Minibinder design against RelE

The target was the addiction module toxin RelE from Campylobacterota.

Target sequence: MAKIEYIPNFAKKIKKLNKKNKNLLNDIKELVKVLEKEPTTGIFLGNDIYKIRIANSSKHIGKRGGFRVITYYVDENEIIYLIEMYEKNSIENISIKKLTEIIEKEIINN

Starting binder sequence: MKTNAERMAEELERNARKIREQVERNGLSDPEDLAELVDDLRFALEATPNPPPAVVAFYRELVAELERARQ

Computed backbone of the complex, before any changes:
């Protein structure tokens, strides 16, 4: 089974989101269970990056309106990195360039 | 041992399958949901040189559906 790693960028986002979403850590716990069984869960965005929609149980919102989680997974490493997390329609724009820069800085060049 | 190009093509084909299943399950009625699926697939296609033609065709199909849903 693949190992789950939280990178600093993700930890910052969890801390911020947890202030408004009291059940957030349970939502992440359920996601981790799914990822351990299927590391490529979600929609592939290129460059070994995946996007996963999850429910926001704190607000009783299903996957369509809940959170988006970005993962990075290279098959040979058997490590799933949790990269980024945001609510649907967040004003934060996520680009492949920005995600790649985070991966370079916090995973590859750490 | 697969090349990076072969891996990327397989991931794109898996994407198309996942999106098609999601559309079949949930329908095409909500333009915002369809727009997000279109954006996600476009994101992956732009990151992948020489994407499989079938995935490009599926993307074009989704864009056409999005345009119809917005009318």
């Amino acid at each position: 089974m693949a190992k789950i790693e939280y990178i600093p960028n993700f930890a910052k986002k969890i801390k911020k989101l947890n202030k408004k979403n009291k059940n957030l850590l349970n939502d992440i716990k359920e996601l981790v269970k799914v990822l351990e069984k299927e590391p490529t869960t979600g929609i592939f965005l290129g460059n070994d990056i995946y996007k996963i929609r999850i429910a926001n149980s704190s607000k009783h919102i299903g996957k369509r309106g809940g959170f988006r989680v970005i993962t990075y997974y290279v098959d040979e490493n058997e490590i799933i990195y949790l990269i980024e997390m945001y609510e649907k329609n967040s004003i934060e724009n996520i680009s492949i360039k920005k995600l790649t820069e985070i991966i370079e800085k916090e995973i590859i060049n750490n | 041992m697969k090349t990076n190009a072969e891996r990327m093509a397989e991931e794109l084909e898996r994407n198309a399958r996942k999106i098609r299943e999601q559309v079949e399950r949930n329908g095409l009625s909500d333009p915002e949901d369809l727009a997000e699926l279109v954006d996600d697939l476009r994101f992956a296609l732009e990151a992948t040189p020489n994407p499989p033609p079938a995935v490009v065709a599926f993307y074009r199909e989704l864009v056409a559906e999005l345009e119809r849903a917005r009318q």

All structures and outcomes here were computed, and none has been tested by experiment.

Variant 1. The binder changed from L to K at position 37, in helix 2, where the leucine had no stable contact with the target. The variant ranked lower, and the starting design remained the baseline. The lysine put a positive charge near the target's R53, a possible source of repulsion, and the binder's D33 lost its salt bridge to target K88.

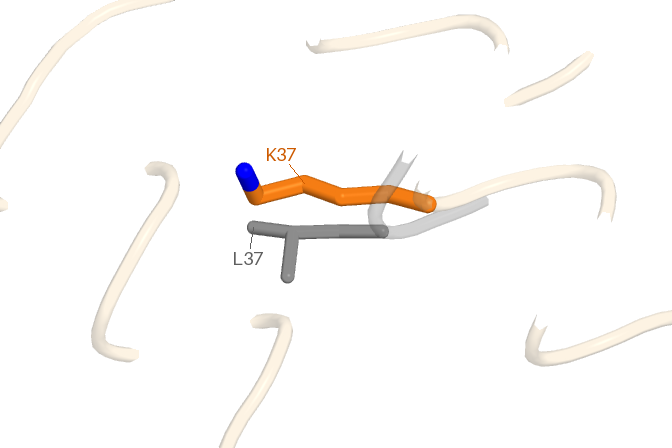
L to K at position 37, with no target residue near enough to draw; close-ups show old side chains in gray, new ones in orange and target residues in blue. Each close-up shows one of several predicted models, with close polar atoms joined by dashes; only those that persist from model to model count as bonds in the text.

Variant 2. The change was Q to D at position 22, in helix 1, where the glutamine only grazed the target's R53. The calculation strongly favored it, and it became the baseline. The aspartate formed salt bridges with target R53 and R64, and the binder's G27 backbone gained a hydrogen bond to R64. A negative charge probably suited this arginine-rich patch better than a neutral amide.

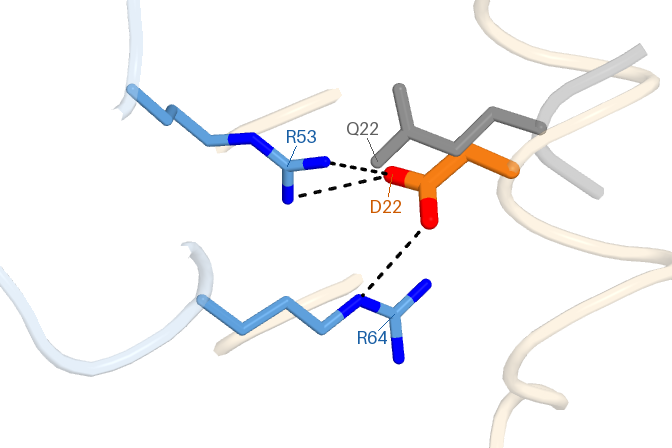
Q to D at position 22, with target R53 and R64.

Variant 3. Helix 1 changed from M to L at position 8 and E to D at position 11. Both original residues lay against the target's F44, and E11 also packed against and hydrogen-bonded to target Y50. The pair ranked far lower and was dropped. Both replacements still touched F44, but D11 no longer reached Y50. Shorter side chains may have covered this aromatic surface less well, though neither change was tested alone.

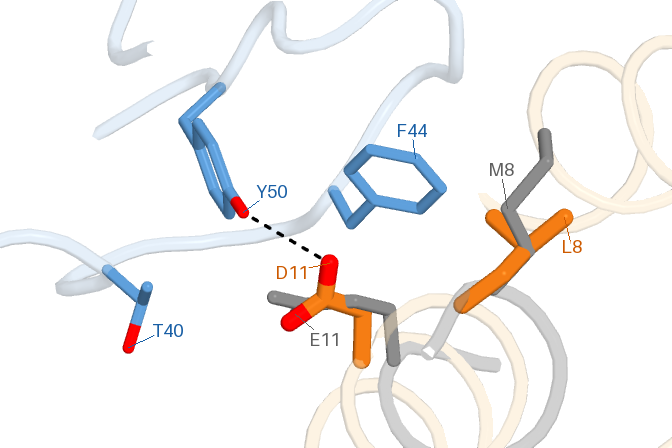
M to L at position 8 and E to D at position 11, with target T40, F44 and Y50.

Variant 4. In helix 2, E to Q at position 36 replaced a glutamate that formed salt bridges with the target's K51 and R68. This was heavily disfavored, so the baseline stood. The glutamine hydrogen-bonded to target R68 and N89 and rested against K88. Neutral contacts apparently could not replace the charge pairing, even with a new salt bridge from binder D30 to K88.

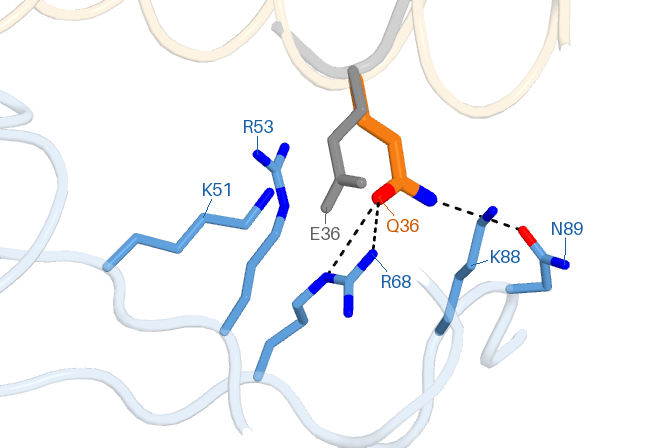
E to Q at position 36, with target K51, R53, R68, K88 and N89.

Variant 5. This variant combined N to E at position 26, in helix 1, with L to K at position 37. The asparagine packed against the target's R64, which the leucine only brushed. The combination ranked higher, and both changes were carried forward. E26 kept the R64 packing and added a salt bridge to target R53, while binder D22 and G27 lost their bonds to R64. K37 again sat near R53. The glutamate may have offset that like charge, but its contribution was not isolated.

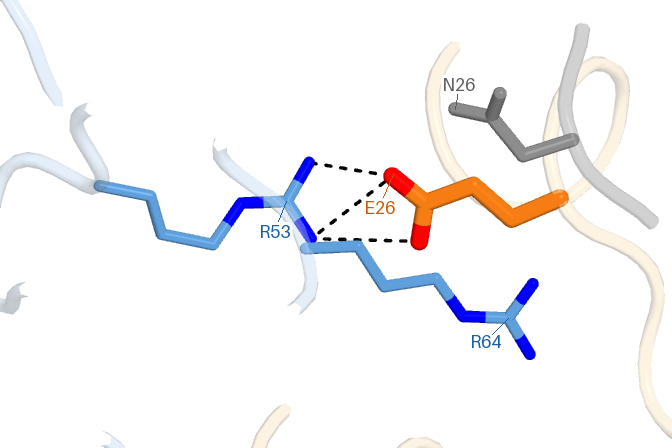
N to E at position 26, with target R53 and R64.

Variant 6. The changes were K to E at position 18, in helix 1, and A to L at position 44, in helix 2. The lysine hydrogen-bonded to the target's G42 backbone and touched I43, while the alanine sat against target F44 and L45. The result ranked much lower and was not kept. E18 touched G42 and I43 without the hydrogen bond, and L44 met only F44. Binder M8 also lost contact with target F44, and E11 with Y50. Either the reversed charge or the added bulk could have unsettled this region.

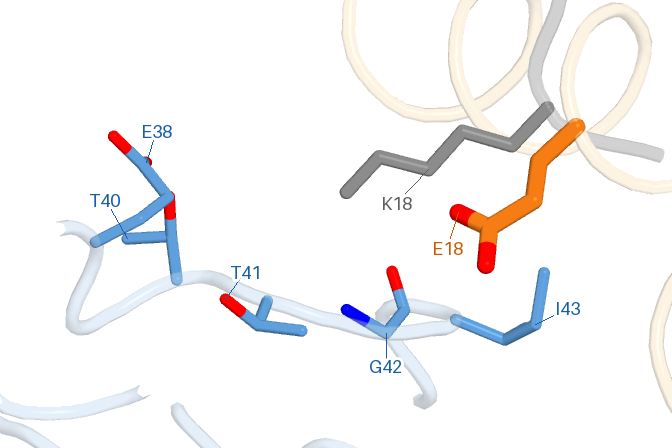
K to E at position 18, with target E38, T40, T41, G42 and I43.

Variant 7. Helix 1 received R to Y at position 7 and E to D at position 26. The arginine had marginal contact with the target's E76, and the glutamate paired with target R53 and packed against R64. The calculation strongly disfavored the variant, leaving the baseline in place. Y7 found no lasting partner, and D26 retained only R64. Binder E11 lost target Y50, and binder A44 lost target F44. The cost may have come from these wider losses and could not be assigned to either change.

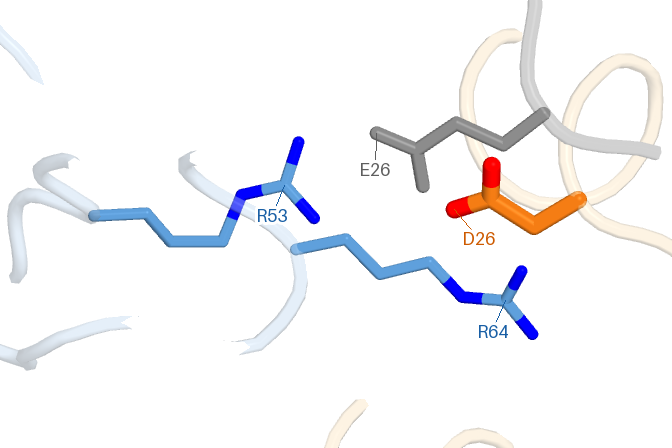
E to D at position 26, with target R53 and R64.

Variant 8. D to F at position 33 replaced a helix 2 aspartate that lay against the target's R64 and formed salt bridges with R64 and K88. It ranked far below the baseline and was discarded. The prediction gave no reliable placement for the binder, so new contacts could not be read. A bulky, uncharged ring was plausibly a poor match for these basic residues.

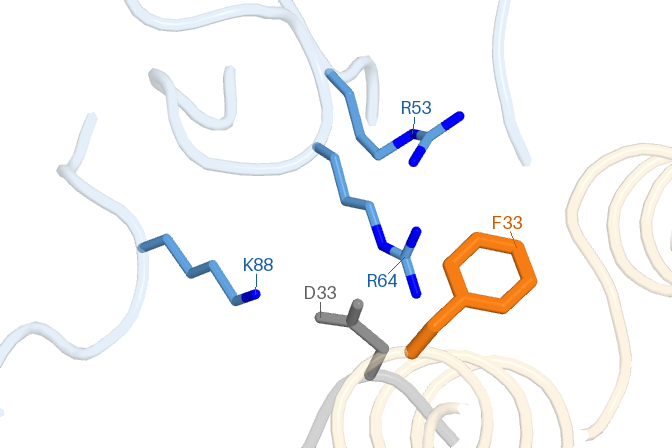
D to F at position 33, with target R53, R64 and K88.

Variant 9. The change was E to M at position 36, where the glutamate packed against the target's K51 and paired with K51 and R68. This variant was strongly disfavored and set aside. Its position on the target was too uncertain to interpret. Methionine and glutamine both approximate glutamate's length, so their results suggested that the charge was what mattered.

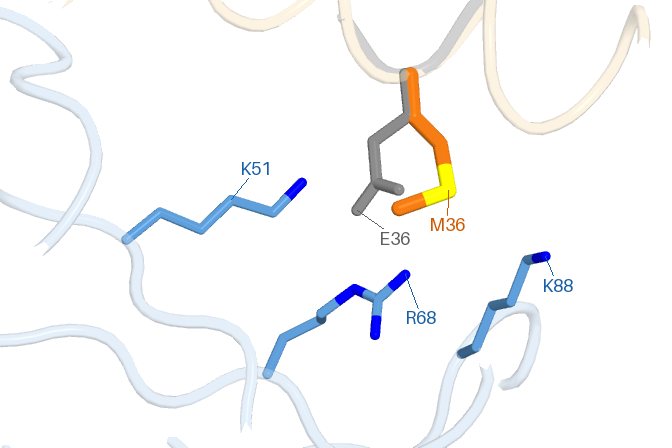
E to M at position 36, with the variant overlaid on the earlier design's pose beside target K51, R68 and K88.

Variant 10. E to L at position 11 replaced the glutamate that touched the target's F44 and Y50 and hydrogen-bonded to Y50. The calculation favored this change, making it the new baseline. Leucine packed against F44 alone, so the Y50 bond was dispensable. Binder R14 gained hydrogen bonds to target T40 and the G42 backbone, while K18 lost its bond to G42. A nonpolar side chain probably suited the F44 ring better than either acid had.

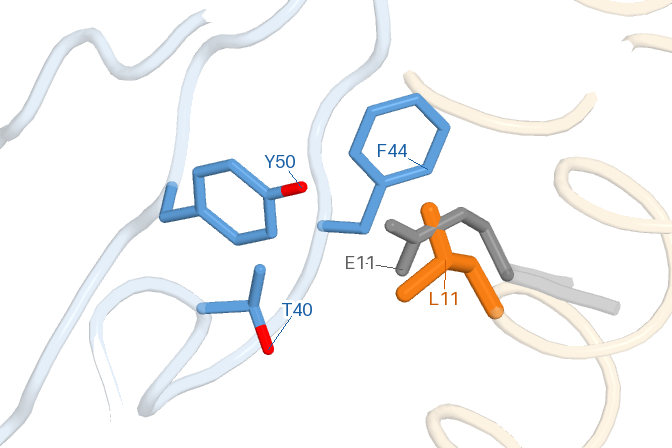
E to L at position 11, with target T40, F44 and Y50.

Variant 11. Helix 2 changed from D to S at position 40 and A to F at position 44. The aspartate lay against the target's I43, L45 and K51, with a salt bridge to K51, and the alanine touched target F44 and L45. A much lower ranking left the baseline as it was. The binder settled in a different orientation, its serine hydrogen-bonding to the target's L45 backbone and touching I96, and its new phenylalanine meeting target N47 and I96. Lost charge, added bulk or both may have displaced it.

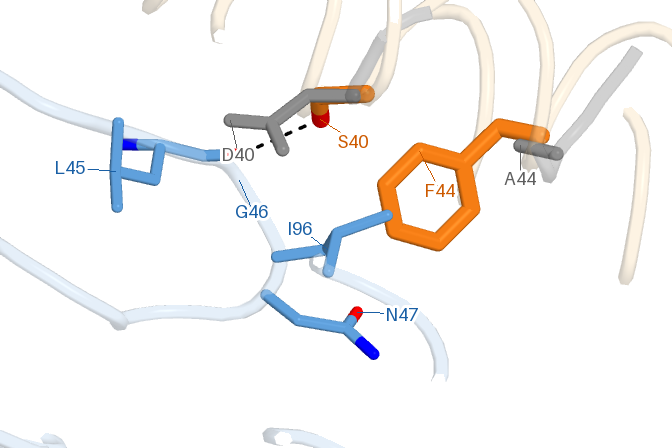
D to S at position 40 and A to F at position 44, with the old binder overlaid on the new pose beside target L45, G46, N47 and I96.

Variant 12. The changes were R to L at position 14, in helix 1, and A to Y at position 47, in helix 2. The arginine touched the target's T40 and hydrogen-bonded to its side chain and to the T40 and G42 backbone. The alanine only skimmed target G46 and N47. The variant ranked lower and was not adopted. L14 made no persistent contact, and Y47 barely reached target N47 and I96. Binder K18 regained its G42 bond, but D40 lost its packing against target I43 and L45. Losing the arginine's hydrogen bonds was a plausible cause, though not separable from the tyrosine's effect.

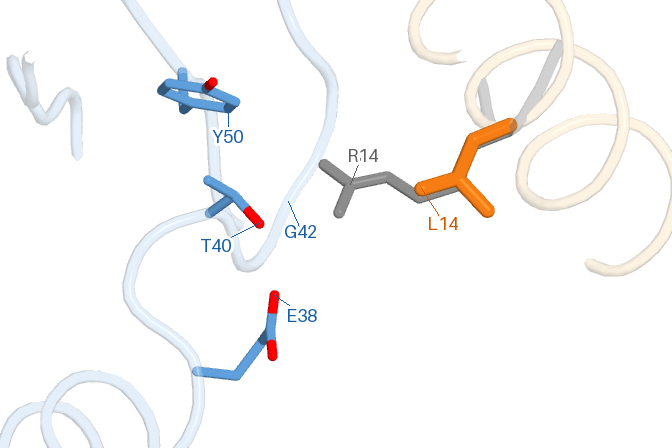
R to L at position 14, with target E38, T40, G42 and Y50.

Variant 13. D to Y at position 33 replaced the aspartate paired with the target's R64 and K88. The calculation disfavored it by a wide margin, and the baseline held. Tyrosine packed against R64 and hydrogen-bonded to target R53, while binder D30 picked up a salt bridge to R64. Together with variant 8, this suggested that an aromatic ring could not stand in for the small acid.

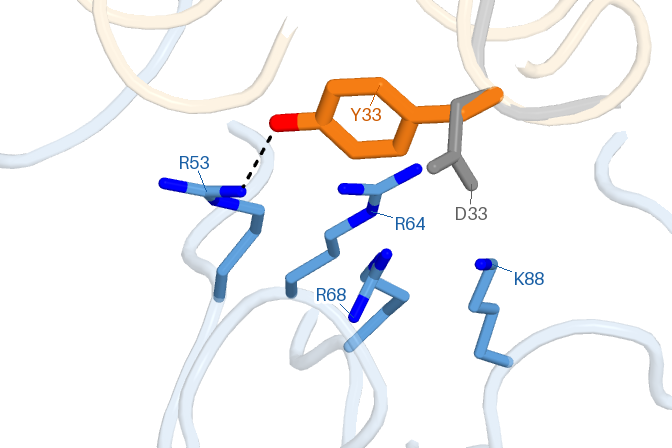
D to Y at position 33, with target R53, R64, R68 and K88.

Variant 14. K to L at position 18 was combined with E to A at position 32, in helix 2. The lysine rested against the target's I43, and the glutamate hardly touched target N89. The ranking stayed about level, and neither change was kept. Leucine preserved the I43 packing, and alanine had no regular partner. Neither original charge seemed essential in this baseline.

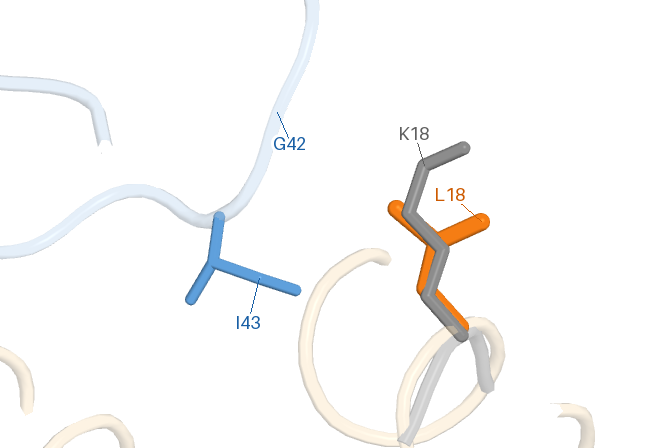
K to L at position 18, with target G42 and I43.

Variant 15. D to E at position 22 lengthened the acid that formed a salt bridge with the target's R53. The calculation showed no clear preference, so D22 stayed. Glutamate kept the salt bridge and also packed against R53, suggesting that charge counted for more than length here.

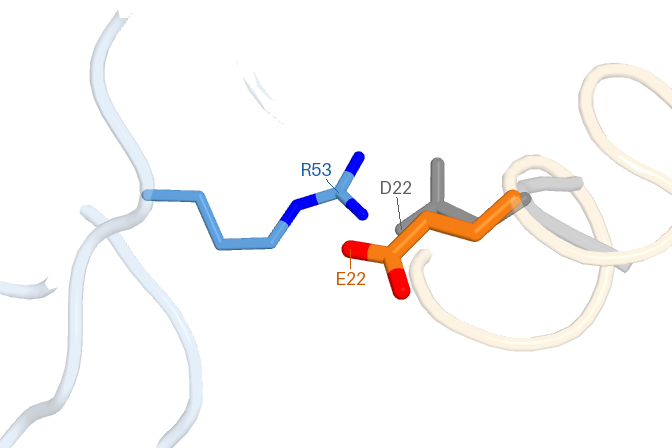
D to E at position 22, with target R53.

Variant 16. E to W at position 26 replaced the glutamate that paired with the target's R53 and lay against R64. It ranked about even with the baseline, which was retained. Tryptophan kept only the R64 packing, while binder L11 gained contact with target Y50 and binder A47 with target G46. Added packing may have made up for the lost salt bridge, so an acid was apparently not required here.

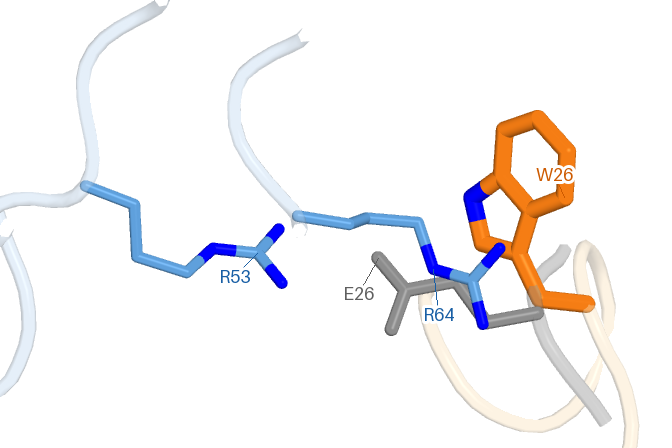
E to W at position 26, with target R53 and R64.

The best design was variant 10, which ranked far higher than the start and had a confidently predicted interface. It carried E to L at position 11, Q to D at position 22, N to E at position 26 and L to K at position 37.

Final binder sequence: MKTNAERMAELLERNARKIREDVEREGLSDPEDLAEKVDDLRFALEATPNPPPAVVAFYRELVAELERARQ

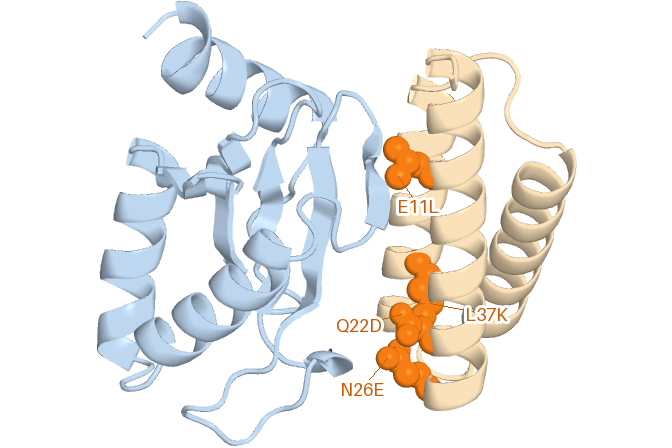
The final complex, with the target in pale blue, the binder in pale orange and side chains that differ from the start as orange spheres.

Overall, the predictions favored acidic binder residues facing the target's basic patch: D or E at position 22 for R53, D33 for R64 and K88, and E36 for K51 and R68. Binder D40 also paired with K51, though it was never changed alone. Position 26 packed against R64 and accepted E or W. Binder K37 arrived with E26 and was disfavored by itself.

Along the target's I43, F44 and L45, the favored design used nonpolar packing from binder M8, L11, I19, F43 and A44, with leucine preferred to glutamate at position 11. Binder N15 and R14 supplied hydrogen bonds to the target backbone at F44 and at T40 and G42, respectively, and position 18 appeared to tolerate K or L against I43.

The calculation argued most clearly against aromatic residues at binder position 33 and neutral ones at position 36. Larger residues at position 44, aspartate at 11 or 26, glutamate at 18 and loss of R7 or R14 were also disfavored, but only alongside other changes.